Nanobody design against a MazG-like domain

The target was an NTP pyrophosphohydrolase MazG-like domain-containing protein from unclassified Elusimicrobiota, and the sequence used may be just one domain of it. Its site was mostly helical, with a little loop, and mixed charged residues with aromatic and aliphatic ones.

Target sequence: MKGFEKESKKFSELLGIIRKLLGPGGCPWDREQSHKSLLKYLREESGEFARAVRKRDYGNMKEELGDILLQVALHSELARKGKKFDIGGVLSVLNRKLIRRHPHVFGKSRAKNAGDVVKQWNKIKKREKKRRKTRGVDA

Starting nanobody (116 residues): EVQLVESGGGLVQAGGSLRLFCAASGFPVSEYDFAWLRQAPGKRREWVALISEKGRTAYADSVKDRFTISRDNAKNTVSLQMNSLKPEDTAIYFCARLLMLEPRLWGQGTQVTVSS

Numbering is sequential along each chain and follows no antibody scheme. All structures and binding outcomes here were computed, and none has experimental support. The starting nanobody, which could not be placed on the target with confidence, served as the first working design.

The first round changed the binder's Ile51 to Val and Thr57 to Val, both in CDR2. Against the working design, the pair was predicted to leave binding about the same. One mutation removed a methyl group and the other replaced a hydroxyl with one, but the pose remained uncertain. Neither was kept.

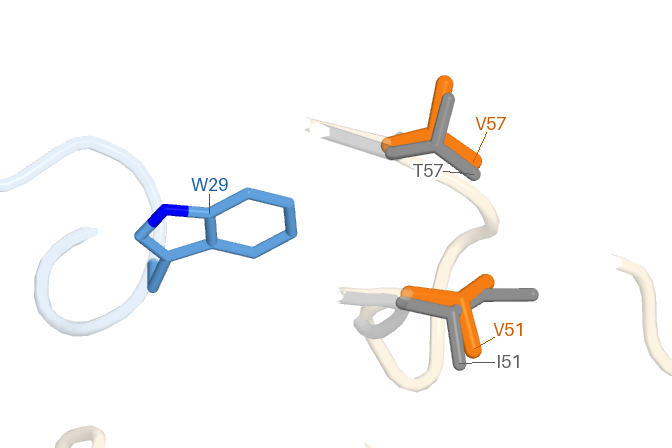
Ile51 to Val and Thr57 to Val with target Trp29, showing old side chains in gray, new ones in orange and target residues in blue. The close-ups each come from a single predicted structure, whose polar contacts are dashed; the description keeps to bonds found in a majority of the models.

In CDR3, Arg97 to His appeared to matter little for predicted binding. Histidine is shorter and mostly uncharged, but with no reliable pose for either version, no contacts could be compared. Arg97 stayed.

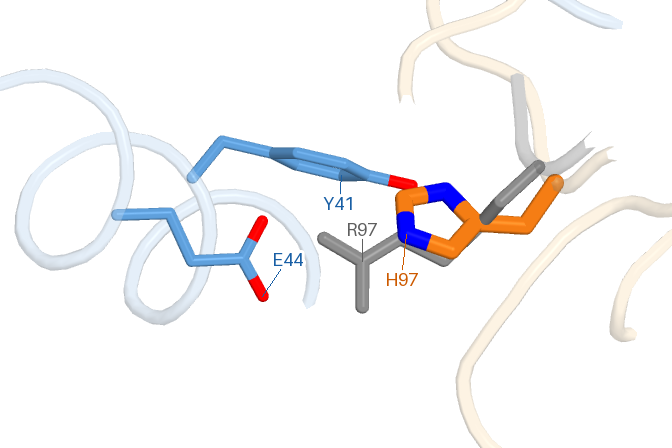
Arg97 to His, with target Tyr41 and Glu44.

The next round changed Leu99 to Ile and Leu101 to Gly in CDR3. What followed was a decline in predicted binding. Glycine removes a side chain and loosens the backbone, but the placement was still unresolved and neither mutation could be singled out. Both leucines stayed.

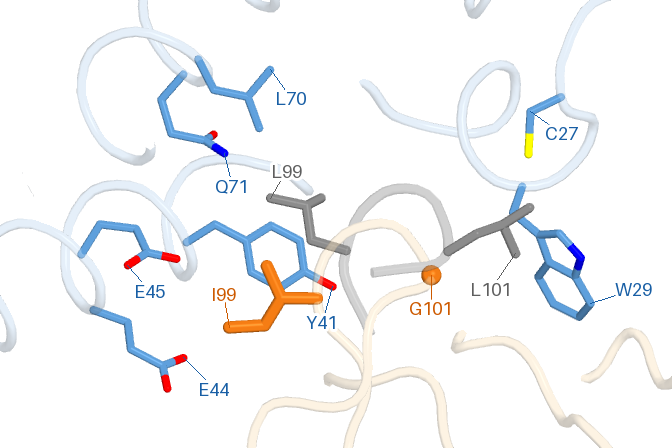
Leu99 to Ile and Leu101 to Gly, with target residues including Cys27, Trp29 and Tyr41.

Leu50 to Ile, in CDR2, was predicted to leave the binder much as it was. Moving the branch point of this hydrophobic side chain did not settle the pose, and the mutation was dropped.

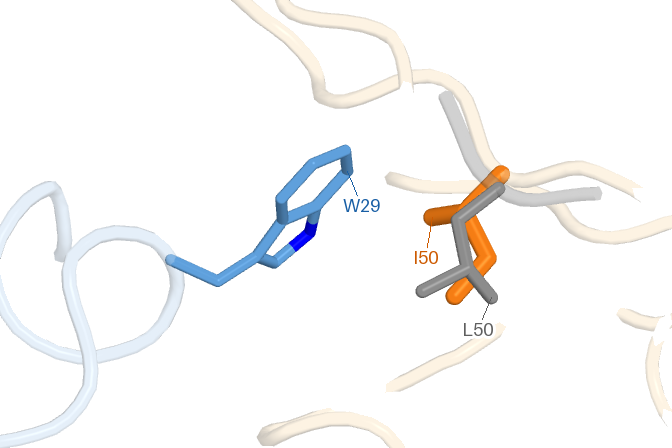
Leu50 to Ile, with target Trp29.

Ser52 to Tyr, also in CDR2, appeared detrimental to predicted binding. The large ring may have been hard to accommodate, although neither model was dependable enough to show this. Ser52 was retained.

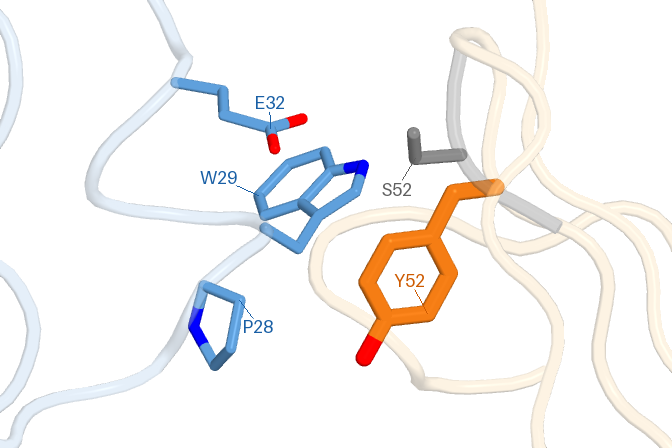
Ser52 to Tyr, with target Pro28, Trp29 and Glu32.

CDR3 was then changed by Leu98 to Ile. Predicted binding improved, and this became the working design. A credible pose emerged, with the backbone of Ile98 hydrogen bonded to target Tyr41. Since the side chain made no evident contact, its branching close to the backbone may have helped by restricting the shape of the loop.

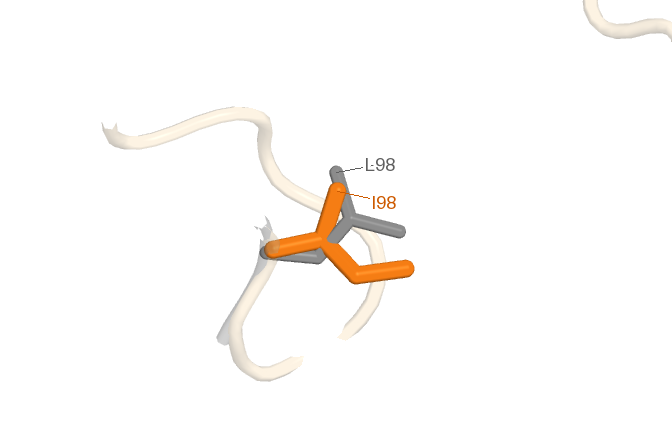
Leu98 to Ile, with no target residue near enough to be drawn.

Against that design, Leu99 to Phe was predicted to give a better binder. Leucine had rested against target Gln33 and Tyr41, and phenylalanine kept both while also reaching Leu38 and Leu74. The broader ring probably filled this largely hydrophobic patch more completely. Next door, the binder's Met100 exchanged a contact with target Leu21 for one with Leu70. Phe99 was carried forward.

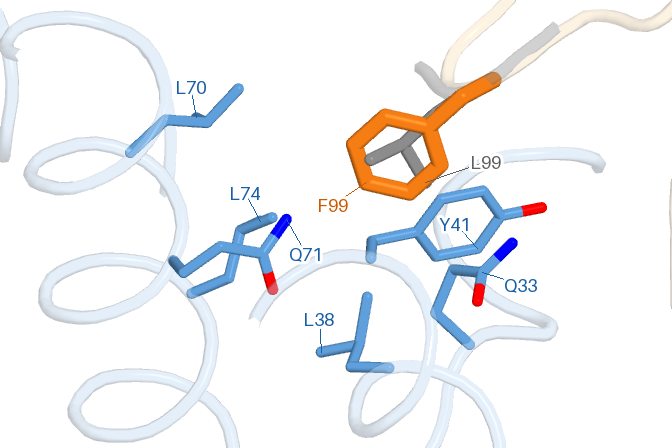
Leu99 to Phe, with target residues including Gln33, Leu38, Tyr41 and Leu74.

Ser52 to Ile appeared highly detrimental to predicted binding and was discarded. Serine had hydrogen bonded to target Glu32, whereas isoleucine, with no hydroxyl, lay against Trp29. The binder's Lys54 also lost its packing against Glu32, and Arg56 its contact with Pro28. This suggested that a small polar residue at 52 helped seat the surrounding CDR2 loop.

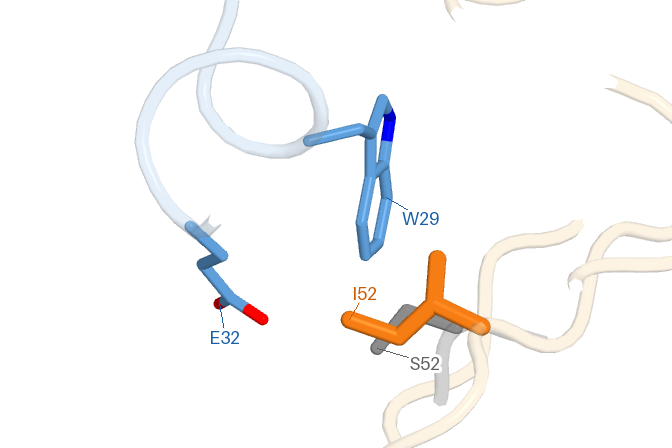
Ser52 to Ile, with target Trp29 and Glu32.

The next round combined Thr57 to Ile in CDR2 with Leu101 to Met in CDR3. The result was stronger predicted binding, and both joined the working design. Position 57 only grazed target Trp29 before and after, and Met101 lay against Cys27 and Trp29 as leucine had. Elsewhere, the binder's Lys54 gained a hydrogen bond to the backbone of target Glu32, while Met100 left Leu70. A subtle reseating was plausible, but the contacts did not reveal which mutation helped.

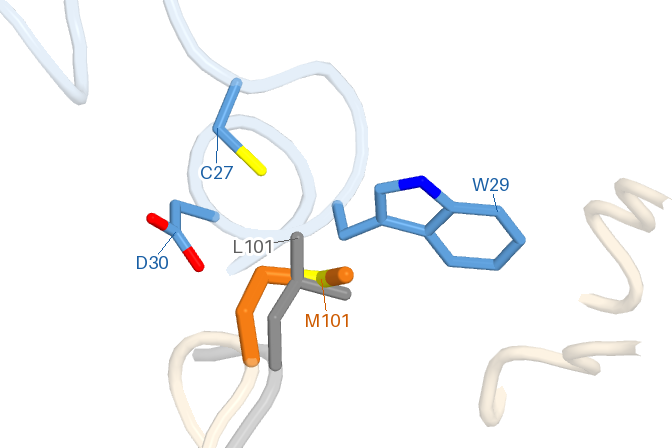
Leu101 to Met, with target Cys27, Trp29 and Asp30.

Arg56 to Ser, in CDR2, was predicted to leave a poorer binder. Arginine had stretched across target Pro28, Trp29 and Glu32, forming a salt bridge with the last. Serine still touched Trp29 and hydrogen bonded to Glu32, but lacked the reach and charge to do the rest, which probably explained the decline. Met100 regained target Leu70 without making up the difference, so Arg56 stayed.

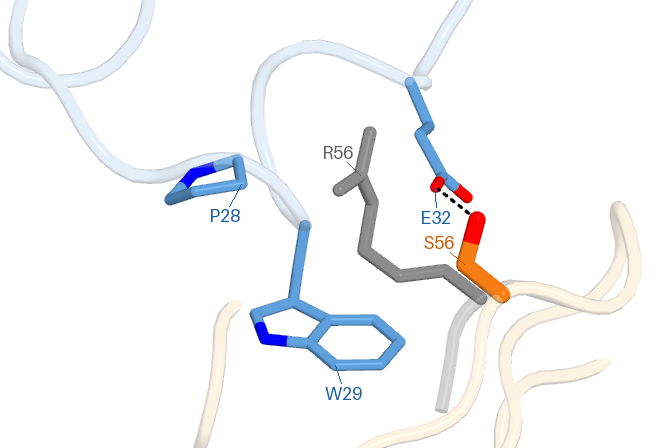
Arg56 to Ser, with target Pro28, Trp29 and Glu32.

Glu31 to Met in CDR1, together with Phe99 to Met, appeared very damaging to predicted binding. Position 31 kept its packing and backbone hydrogen bond with target Lys40, though it lost its negative charge. Met99 held only Tyr41, giving up Gln33, Leu38 and Leu74. Losing the ring was the likelier cause, but the mutations were not tested separately. Neither was kept.

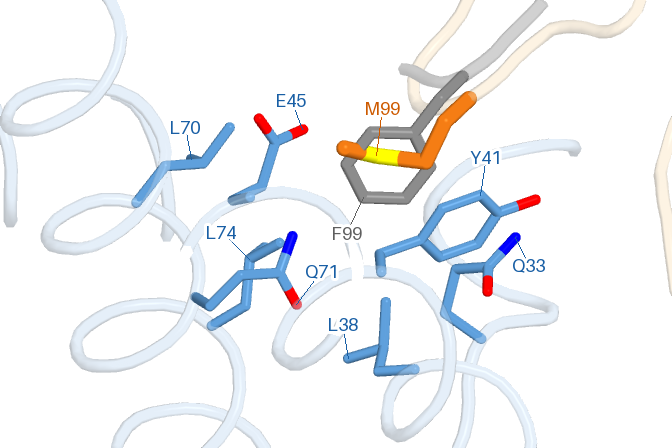
Phe99 to Met, with target residues including Gln33, Leu38, Tyr41 and Leu74.

CDR2 was next changed by Lys54 to Ala and Ile57 to Val. Predicted binding weakened, and both were dropped. Lysine had lain along target Glu32 and hydrogen bonded to its backbone, whereas alanine scarcely reached it. Val57 brushed Trp29 as lightly as isoleucine had. The visible loss was at 54, although a contribution from 57 could not be excluded.

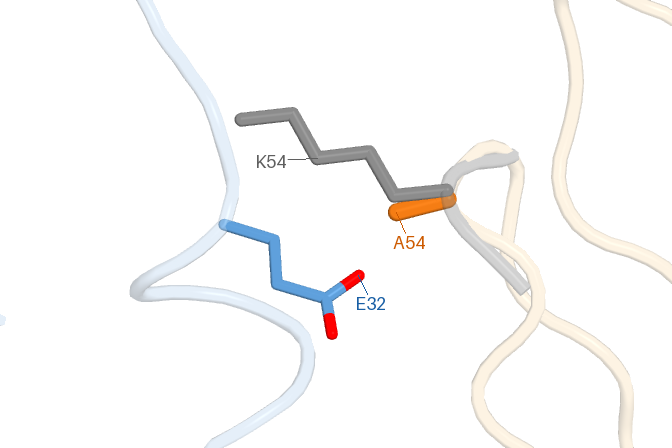
Lys54 to Ala, with target Glu32.

Against the working design, Phe99 to Tyr was predicted to bind less well. Tyrosine kept target Leu38 and Tyr41, added Leu70 and hydrogen bonded to Gln71, but lost Gln33 and Leu74. Accommodating the hydroxyl may have shifted the ring from its better seat, at a cost the new bond did not repay. Phe99 remained.

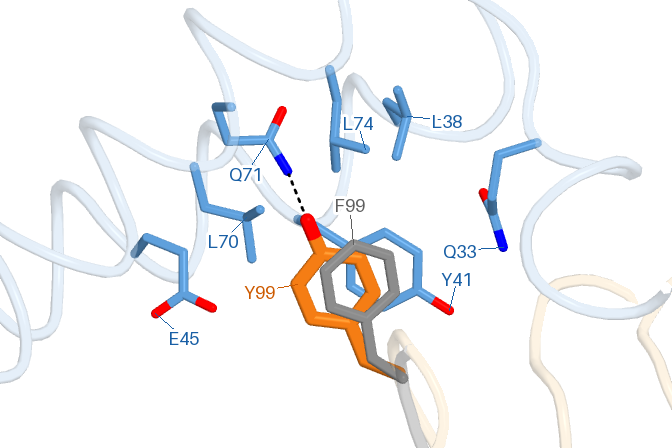
Phe99 to Tyr, with target residues including Leu38, Tyr41, Leu70, Gln71 and Leu74.

Ser52 to Pro appeared severely detrimental to predicted binding and was set aside. Proline kept the contact that serine by then made with target Trp29, but lost the hydrogen bond to Glu32. The binder's Lys54 lost its bond to the Glu32 backbone, and Arg56 stopped packing against Pro28 and Trp29, gaining only a backbone hydrogen bond to Trp29. As with isoleucine, replacing the serine seemed to disturb its neighbors.

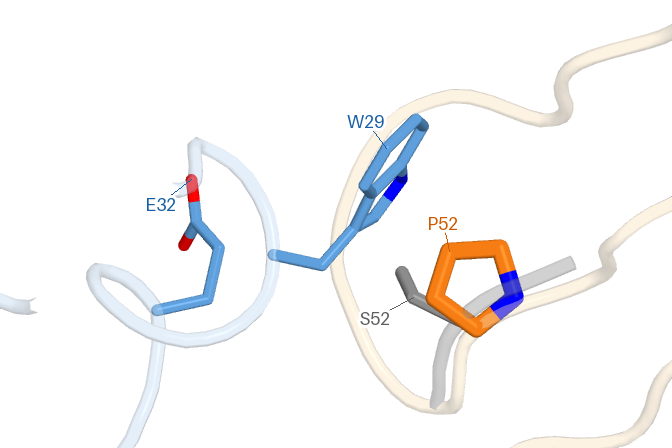
Ser52 to Pro, with target Trp29 and Glu32.

Another round changed Glu53 to Ala in CDR2 and Glu102 to Met in CDR3. What followed was a gain in predicted binding, and both were adopted. Glu53 had formed a salt bridge with target Lys40, while alanine made no lasting contact. Glu102 had sat near the like charge of target Glu63, while methionine was neutral and just brushed Leu70. Relief of that repulsion may have outweighed the lost salt bridge, though neither effect was isolated.

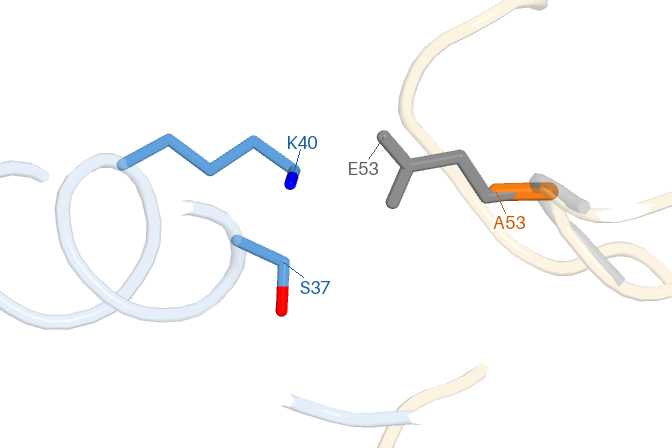
Glu53 to Ala, with target Ser37 and Lys40.

Tyr32 to Thr in CDR1, with Leu50 to Val, was predicted to leave a much poorer binder. Tyrosine had covered target Lys40, Tyr41 and Glu44 and hydrogen bonded to Glu44, whereas threonine reached only Lys40. Val50 still met Trp29. Elsewhere, Arg56 lost its packing against target Glu32 and Met101 left Cys27, while Met100 picked up Leu70. The missing tyrosine was the most apparent cause, though valine may have contributed. Both mutations were discarded.

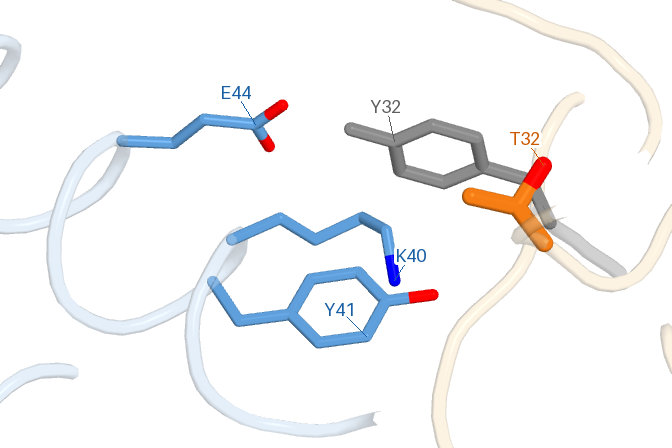
Tyr32 to Thr, with target Lys40, Tyr41 and Glu44.

Leu50 to Tyr with Ile57 to Val appeared unfavorable for predicted binding, and neither was kept. Position 50 still lay against target Trp29 and position 57 still only skimmed it, but the binder's Arg56 no longer packed against Pro28 or Glu32. The bulkier ring may have nudged CDR2 out of place. However, Ile57 to Val had also featured in an earlier decline, so the cause remained open.

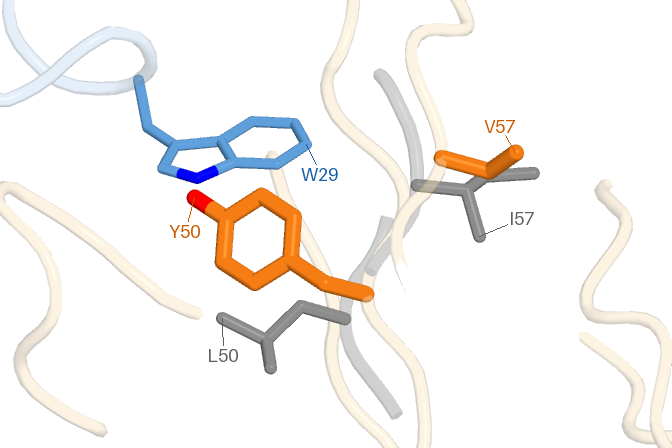
Leu50 to Tyr and Ile57 to Val, with target Trp29.

The best design overall carried Glu53 to Ala, Thr57 to Ile, Leu98 to Ile, Leu99 to Phe, Leu101 to Met and Glu102 to Met. It was predicted to bind far better than the starting nanobody, with moderate confidence in the modelled interface.

Final sequence: EVQLVESGGGLVQAGGSLRLFCAASGFPVSEYDFAWLRQAPGKRREWVALISAKGRIAYADSVKDRFTISRDNAKNTVSLQMNSLKPEDTAIYFCARIFMMMPRLWGQGTQVTVSS

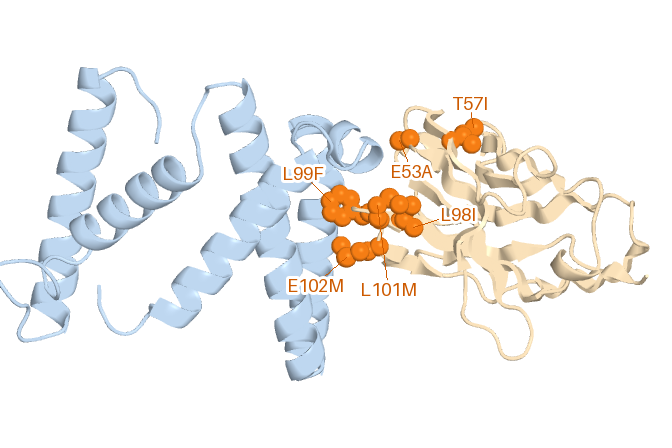
The final complex, with the target in pale blue, the binder in pale orange and side chains that differ from the start as orange spheres.

The predictions favored a binder that covered two hydrophobic areas and matched the acidic residues around them. At the patch formed by target Gln33, Leu38, Tyr41 and Leu74, phenylalanine at binder position 99 did better than leucine or tyrosine, with Ile98 beside it and Met100 against target Asp30 and Leu74. Target Trp29 was surrounded by the binder's Leu50, Ser52, Arg56, Ala58 and Met101. Target Glu32 was best served by a small hydrogen bond donor at 52 and long, positive side chains at 54 and 56.

In CDR1, the favored design had Glu31 against target Lys40 and the ring and hydroxyl of Tyr32 spanning Lys40, Tyr41 and Glu44. The binder's Arg97 paired with target Glu44, and Arg104 with Glu45 and Asp67, although neither bridge was tested once a pose had emerged.

The predictions argued most directly against replacing Ser52 with a bulky or nonpolar residue, swapping Arg56 for a short neutral one, or adding a hydroxyl to Phe99. On the less certain evidence of paired mutations, they also discouraged shortening Tyr32 or Lys54, enlarging Leu50, giving up the ring at 99, and leaving a negative charge at 102 near target Glu63.